# Editing an antibody Fv against a HicB-like antitoxin

The target is a bacterial protein containing a HicB-like antitoxin domain.

Target sequence: MAKQRKLHVLEYELAVKVNKDPSGGFVAKSLVWKDCYAQGDTIDEVTNEIASVAASLIELYKEEGLTIPLKEKKTSKAIFRIPVYTS

Starting Fv, numbered sequentially along each chain: VH: EVQLVQSGAEVKKPGSSVKVSCKASGGSISNYGVSWVRQAPGQGLEWMGVIAPFFDSIDYAQKFQGRVTITADESTSTAYMELSSLRSEDTAVYYCARAGPGSSLDPFGYWGQGTLVTVSS VL: NFMLTQPHSVSESPGKTVTISCTRSSGRIRASFLQWYQQRPGSAPTTVIYRTSNRPSGVPDRFSGSIDSSSNSASLTISGLKTEDEADYYCQSPSARGSRYVFGGGTKLTVL

Modelled complex:
Amino acid sequence: MAKQRKLHVLEYELAVKVNKDPSGGFVAKSLVWKDCYAQGDTIDEVTNEIASVAASLIELYKEEGLTIPLKEKKTSKAIFRIPVYTS
Amino acid sequence: EVQLVQSGAEVKKPGSSVKVSCKASGGSISNYGVSWVRQAPGQGLEWMGVIAPFFDSIDYAQKFQGRVTITADESTSTAYMELSSLRSEDTAVYYCARAGPGSSLDPFGYWGQGTLVTVSS
Amino acid sequence: NFMLTQPHSVSESPGKTVTISCTRSSGRIRASFLQWYQQRPGSAPTTVIYRTSNRPSGVPDRFSGSIDSSSNSASLTISGLKTEDEADYYCQSPSARGSRYVFGGGTKLTVL
């Protein structure tokens, strides 16, 4: 049976689906991002591996100027500071 | 252990098409990307395209867009590559390759034995 | 749309060390996405290094890899050369644009 999970990878949320592989072990795949998948012997191993894969793909896309097809995590409200410089 | 077994060598005339098969044994193609890579005699490796069945996605190298068709039959664990409008410069060994066991970051972890396609008049 | 440039050939004696370079023409070379493949005559390629410096199971530790950011290049280093290392070697990296997977031109290693 497939299980869905949300992971935090850098500033993004990664929705993944984990399935048993017929040849043994598990496969994790992103719900939306093709090429973002991983294999492992346990659910924990494959979850860690796909998080690592996603981090690498985010780096690639950012450096090539492409949009990351993931939702950003919500951040705390911004605290605005206006610098006051004294000599 | 995953093995990729390809169909046999073919001799084709210019202007025709060829369809090469790649059957996975000891594993599945449903959860992995399967690429096609060719190598002309004495030349390097050239990526042609990839099919990823679980994303219902296919990508082709720009050079082959319009001439190559990559498909998969998940029920038989077999991928196919068809190249049309063959020319003599299409003479090459055609390989299929599946992503490695660790992740999609190693896209050529398992290779088929290669299929020689000779295009001659 | 970038190229990976390798020397056409290198040669070295058994027991010595050889380094094969792979230089990316534009954009930054990336450690997470740099593979090396060995192709012996008449055979399909096999992975010897993935993600710059990792060895698949069964690859001897005399194979190593690195990246030099200042020259925008990767290197495959083979120490303690054996005659069985005589092969063609290809680097490979992906692009998010155009050709999705880019191979270097290949380097013929001769062990004399």

Every structure and outcome here comes from computational prediction, and no binding has been measured.

## VH N31D/S104F and VL R30I

How does VH N31D/S104F with VL R30I affect binding strength?

Prediction: It is about the same, so the starting design remains the reference.

VH F104 trades serine's hydrogen bond to the target D35 backbone for packing against target D35, L57 and L60. However, VL I30 gives up the salt bridge to target E63, and VH D31 puts a negative charge beside target D21. Extra nonpolar contact may offset the poorer charge matching.

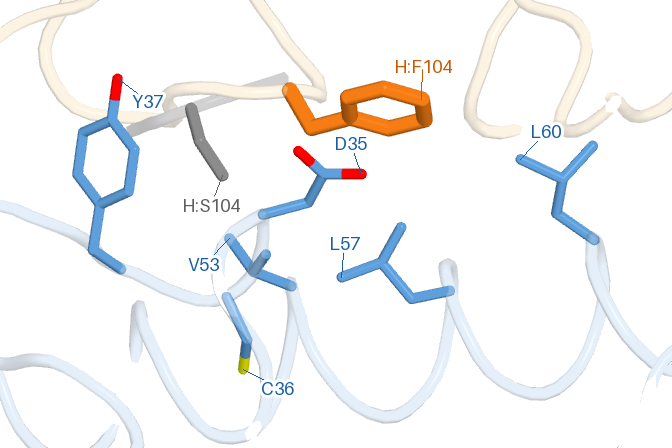
VH S104F near target D35, L57 and L60, with the old side chain gray, the new one orange and target residues blue. These views use one predicted model apiece and draw its polar contacts as dashes; a bond that most other predictions lack is treated as absent in the text.

## VH A52I/A99T

Would VH A52I/A99T cost the Fv some binding?

Prediction: No, it gains binding, and both edits enter the reference.

Neither alanine makes much contact, whereas VH I52 and T99 both rest against target Y37. The larger, branched side chains plausibly fill space around this aromatic residue, though their contributions cannot be separated. VL R30 also gains a salt bridge to target E59.

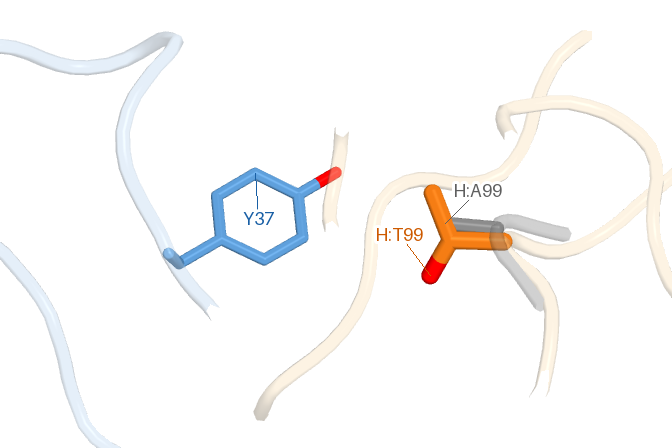
VH A99T beside target Y37.

## VH L105Y and VL R97K

Does VH L105Y with VL R97K bind more or less avidly than the reference?

Prediction: About equally, and the reference stands.

VH Y105 exchanges leucine's contact with target V53 for target L57, L60 and a hydrogen bond to D35. VL K97 still reaches target E64 and L66 but lacks arginine's salt bridge. With VH I52 also leaving target Y37, gains and losses seem to cancel.

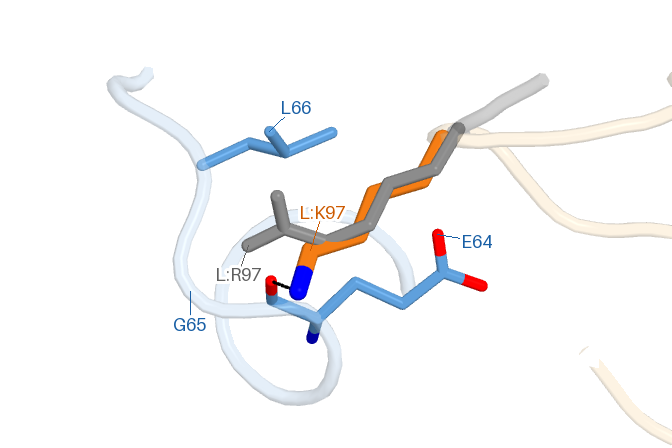
VL R97K beside target E64, G65 and L66.

## VH S57N/L105P and VL F33M

What does VH S57N/L105P with VL F33M do to complex formation?

Prediction: It is essentially unaffected, and the edits are not kept.

VH N57 adds a hydrogen bond to the target K34 backbone. VH P105 loses target V53, and VL M33 retains target L60 but not S56 or L57. The contacts do not fully explain why this thinner packing is tolerated.

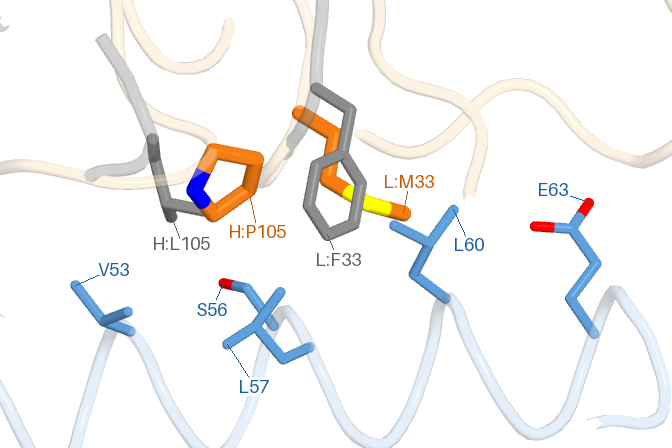
VL F33M and VH L105P near target V53, S56, L57 and L60.

## VH S57Y/G100K/G102A

Is VH S57Y/G100K/G102A an improvement over the reference?

Prediction: No, it is a step backward.

VH Y57 touches target K34 just as serine does. The clearer change is in CDR-H3, where both glycines hydrogen-bond through their backbones to target Q39 and neither replacement does. Glycine may permit a loop shape that suits this target strand.

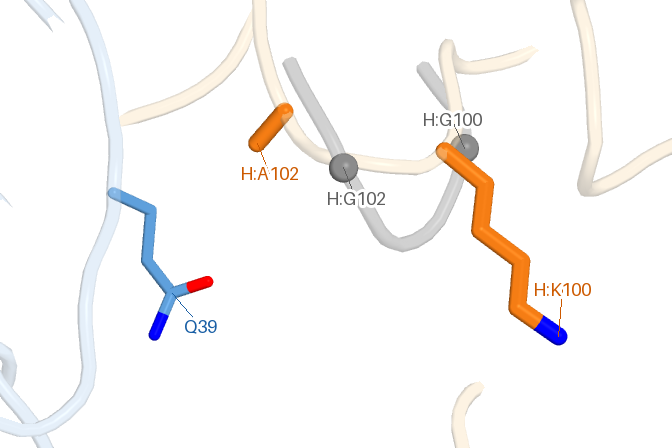
VH G102A and G100K near target Q39, with the old binder laid onto the new pose.

## VH F54P/S104D

What impact does VH F54P/S104D have on binding strength?

Prediction: Binding weakens.

VH P54 makes a backbone hydrogen bond to target K29 but lacks phenylalanine's packing on K29 and Y37. VH D104 stays against target Y37 without serine's hydrogen bonds to the target backbone at D35 and Y37. Neighbouring CDR-H3 contacts also disappear, suggesting a loosened loop.

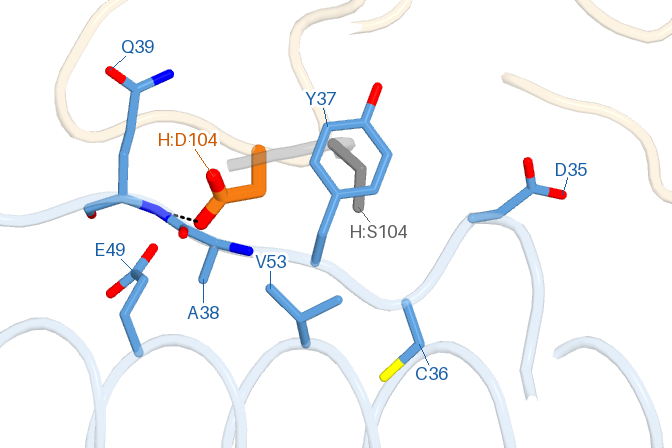
VH S104D near target D35, Y37, A38 and Q39.

## VH F55T/T99M and VL R51Y

Is it true that VH F55T/T99M with VL R51Y sacrifices some binding?

Prediction: True, some is lost.

VH T55 touches target K29 and K34 but misses S30 and W33, which the ring reaches. VH M99 only grazes target Y37, where threonine packs. Neutral VL Y51 cannot replace the salt bridge to target E49. Any of these losses could contribute.

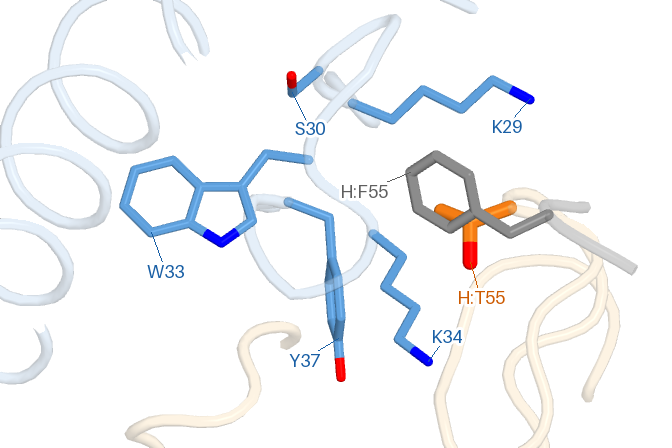
VH F55T near target K29, S30, W33 and K34.

## VH S103F and VL R28A/S32N

How does complex formation respond to VH S103F with VL R28A/S32N?

Prediction: It is disfavoured.

VH F103 leaves target E49 to lie along target Y37, A38 and Q39, while VH G102 loses its backbone bond to that strand. VL A28 replaces a salt bridge to target E63 with a backbone hydrogen bond, and VL N32 keeps the bond to target S56. Crowding in CDR-H3 and the missing charge are both plausible causes.

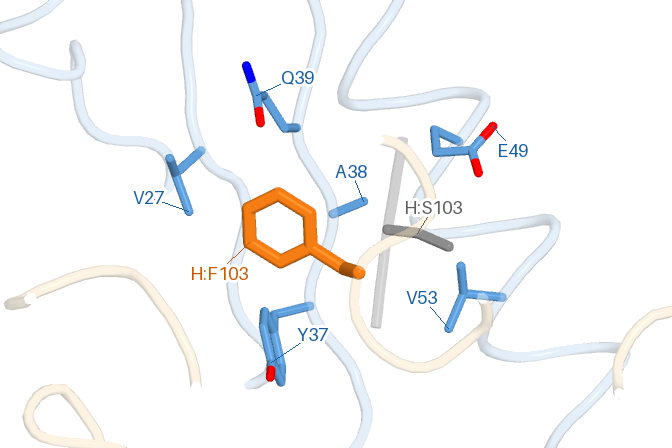
VH S103F near target Y37, A38, Q39 and E49.

## VH Y32S/I52V and VL A96K

Does VH Y32S/I52V with VL A96K improve on the reference?

Prediction: No, it is a large step backward.

VH S32 loses tyrosine's hydrogen bonds to target D21 and Q39, probably for lack of reach, while VH V52 still meets target Y37. VL K96 gains a salt bridge to target D35 but gives up alanine's packing on target L60 and E64. The new charge pair apparently cannot cover the losses.

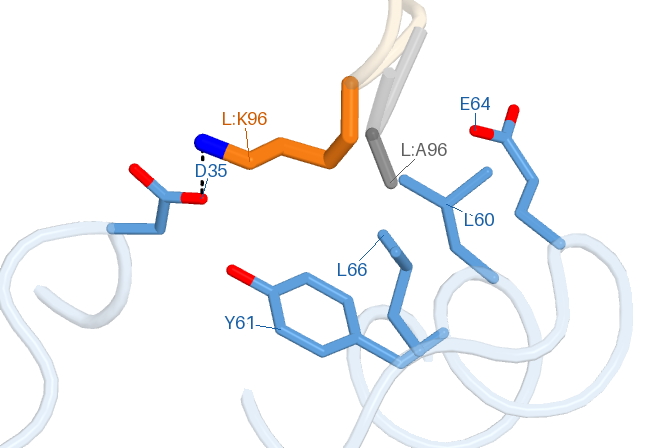
VL A96K among target D35, L60, Y61, E64 and L66.

## VH F54Q/F55T and VL P94W

Does VH F54Q/F55T with VL P94W hold the target more or less avidly?

Prediction: More avidly, and this design becomes the reference.

VL W94 reaches L57 and L60 on the target helix, where proline makes no lasting contact. VH Q54 swaps aromatic packing for a hydrogen bond to target K29, and VH T55 loses most of the ring's contact. Covering the leucines and adding a polar bond may together outweigh the lost packing.

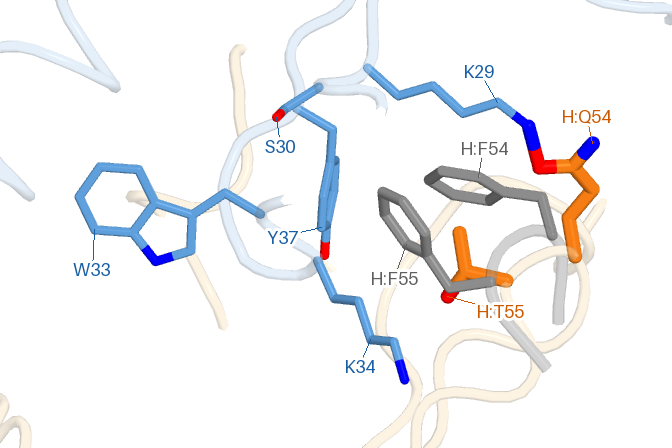
VH F55T and F54Q near target K29, W33, K34 and Y37.

## VH G33A/T55F/P101R

How does VH G33A/T55F/P101R change binding strength?

Prediction: Binding strengthens, and all three edits join the reference.

The restored VH F55 lies against target K29, S30, W33 and K34. VH R101 exchanges proline's backbone bond to target Q39 for a salt bridge to target D41. VH A33 loses glycine's backbone bond to target Y37, so the ring and the charge pair look the likelier contributors, though neither is tested alone.

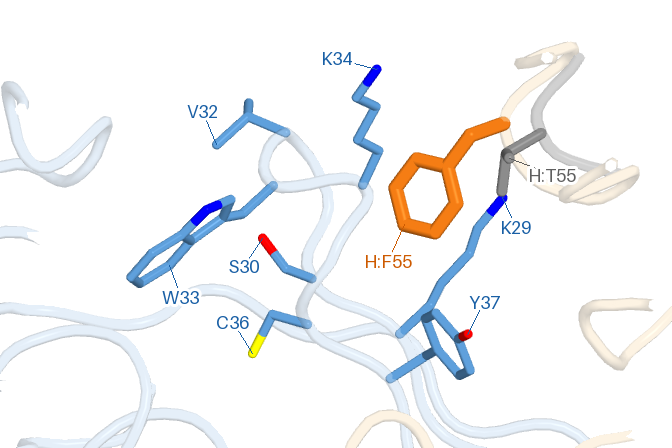
VH T55F near target K29, S30, W33 and K34.

## VH S103Q and VL R28G

Would VH S103Q with VL R28G give up any binding?

Prediction: Yes, a great deal.

VH Q103 keeps a hydrogen bond to target E49 but loses serine's bond to the target Q39 backbone. VL G28 has no side chain to pack or pair charges with target E63. The Fv probably suffers from loosening at both strand and helix.

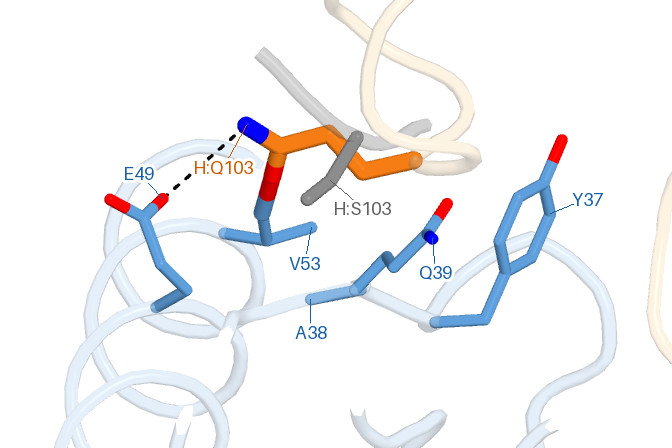
VH S103Q near target A38, Q39, E49 and V53.

## VH A33Y/R98H

What is the effect of VH A33Y/R98H on complex formation?

Prediction: It becomes less favourable.

Unlike alanine, VH Y33 packs against target K34 and Y37 and bonds to the K34 backbone. VH H98 loses only a marginal contact with target Q39. Nearby, VH Y32 comes away from target D21, V27 and Q39, so the new ring may be displacing its neighbour.

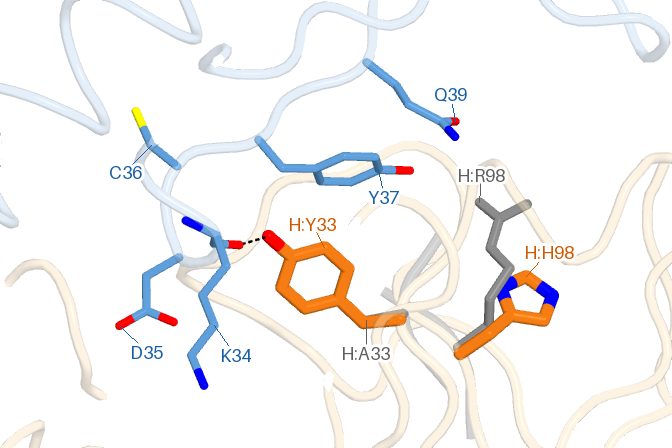
VH A33Y and R98H near target K34, Y37 and Q39.

## VH S103W and VL F33L/R51Y

Is VH S103W with VL F33L/R51Y a better binder than the reference?

Prediction: No, it is far worse.

VH W103 meets target Y37 and V53 but forfeits serine's hydrogen bonds to target Q39 and E49. VL L33 keeps only target L60 from phenylalanine's helix contacts, and VL Y51 loses target E49 and S52. Added bulk seems a poor substitute for these polar interactions.

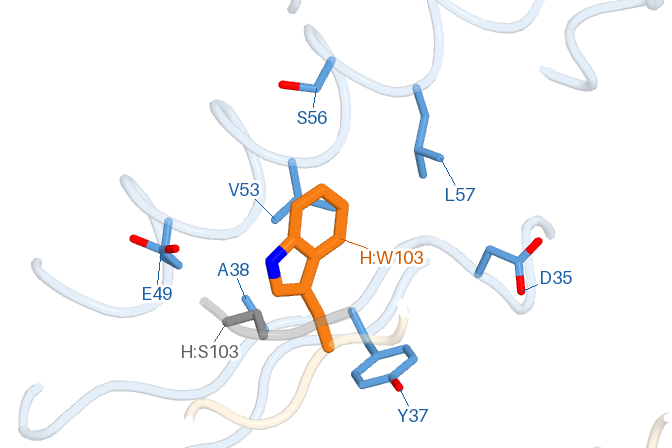
VH S103W near target Y37, A38, E49 and V53.

## VH R101A and VL R28G/R30Y

Does VH R101A with VL R28G/R30Y bind more or less avidly?

Prediction: Far less avidly.

Salt bridges vanish between VH R101 and target D41, VL R28 and target E63, and VL R30 and target E59 and E63. VL Y30 packs against target L60 and E63, but a neutral ring probably cannot replace the attraction to this acidic surface.

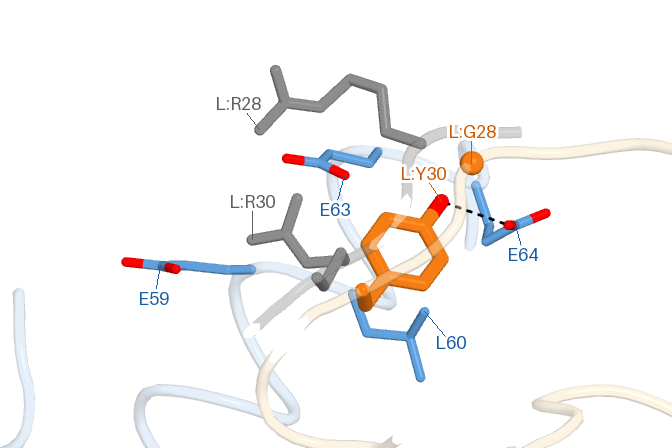
VL R30Y and R28G near target E59, L60, E63 and E64.

## VH N31T/G102P and VL S32T

What happens to binding strength with VH N31T/G102P and VL S32T?

Prediction: It falls sharply.

VH T31 loses asparagine's hydrogen bond to target D21, bonding through its backbone to target Y37 instead. VH P102 presses on target V27, Y37 and Q39, where glycine does not, and VH Y32 loses its packing there. VL T32 keeps the bond to target S56. The rigid proline may reshape CDR-H3 at the expense of CDR-H1.

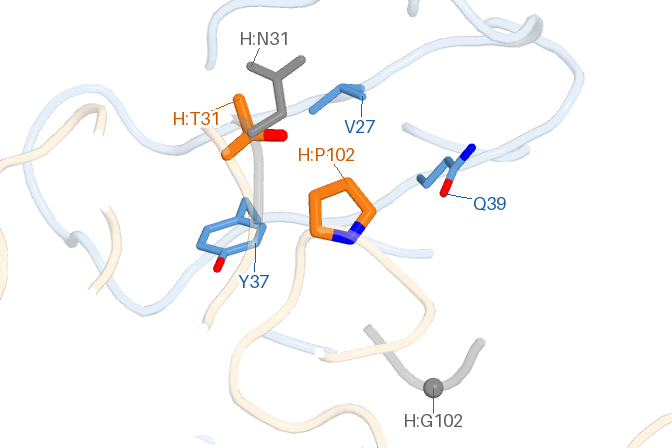
VH G102P and N31T near target V27, Y37 and Q39, with the old binder laid onto the new pose.

## VH G33A/A52I/F54Q/A99T/P101R and VL P94W

The best design in the series carries these edits and is predicted to bind far better than the start, with a confidently modelled interface.

Final sequence: VH: EVQLVQSGAEVKKPGSSVKVSCKASGGSISNYAVSWVRQAPGQGLEWMGVIIPQFDSIDYAQKFQGRVTITADESTSTAYMELSSLRSEDTAVYYCARTGRGSSLDPFGYWGQGTLVTVSS VL: NFMLTQPHSVSESPGKTVTISCTRSSGRIRASFLQWYQQRPGSAPTTVIYRTSNRPSGVPDRFSGSIDSSSNSASLTISGLKTEDEADYYCQSWSARGSRYVFGGGTKLTVL

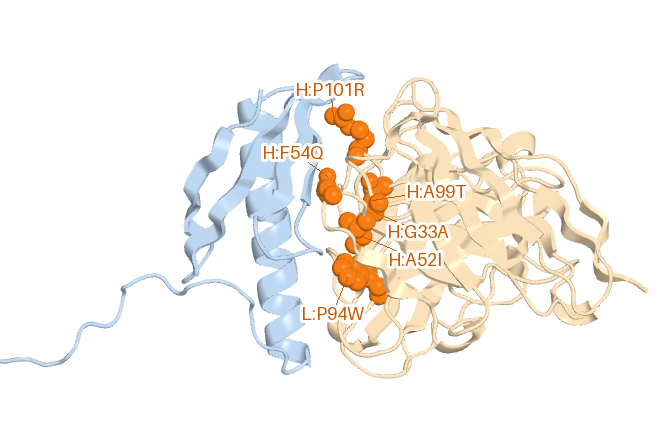
The final complex, with the target pale blue, the binder pale orange and side chains that differ from the start as orange spheres.

## What this target wants from a binder

The predictions favour positive charge facing the target's acidic residues: VL R28 and R30 at target E63 and E59, VL R51 at target E49, VL R100 at target D35 and VH R101 at target D41.

They also favour nonpolar cover for the target helix around V53, L57 and L60, supplied by VH L105, VL F33 and VL W94, with some latitude at VH 105. VH T99 suits target Y37, VH F55 suits the target loop at W33 and K34, and polar VH Q54 suits target K29. VH N31 and Y32 hold the target patch around D21 and V27.

Along the target strand from Y37 to Q39, the models prefer a compact CDR-H3, with glycine at VH 100 and 102 and hydrogen-bonding serines at VH 103 and 104, although phenylalanine at VH 104 is tolerated in one combination.

Because the edits come in groups, individual effects remain inferences. Still, the predictions argue against enlarging VH G102 or S103, shrinking or displacing VH Y32, and removing the charge of VL R28 or R51.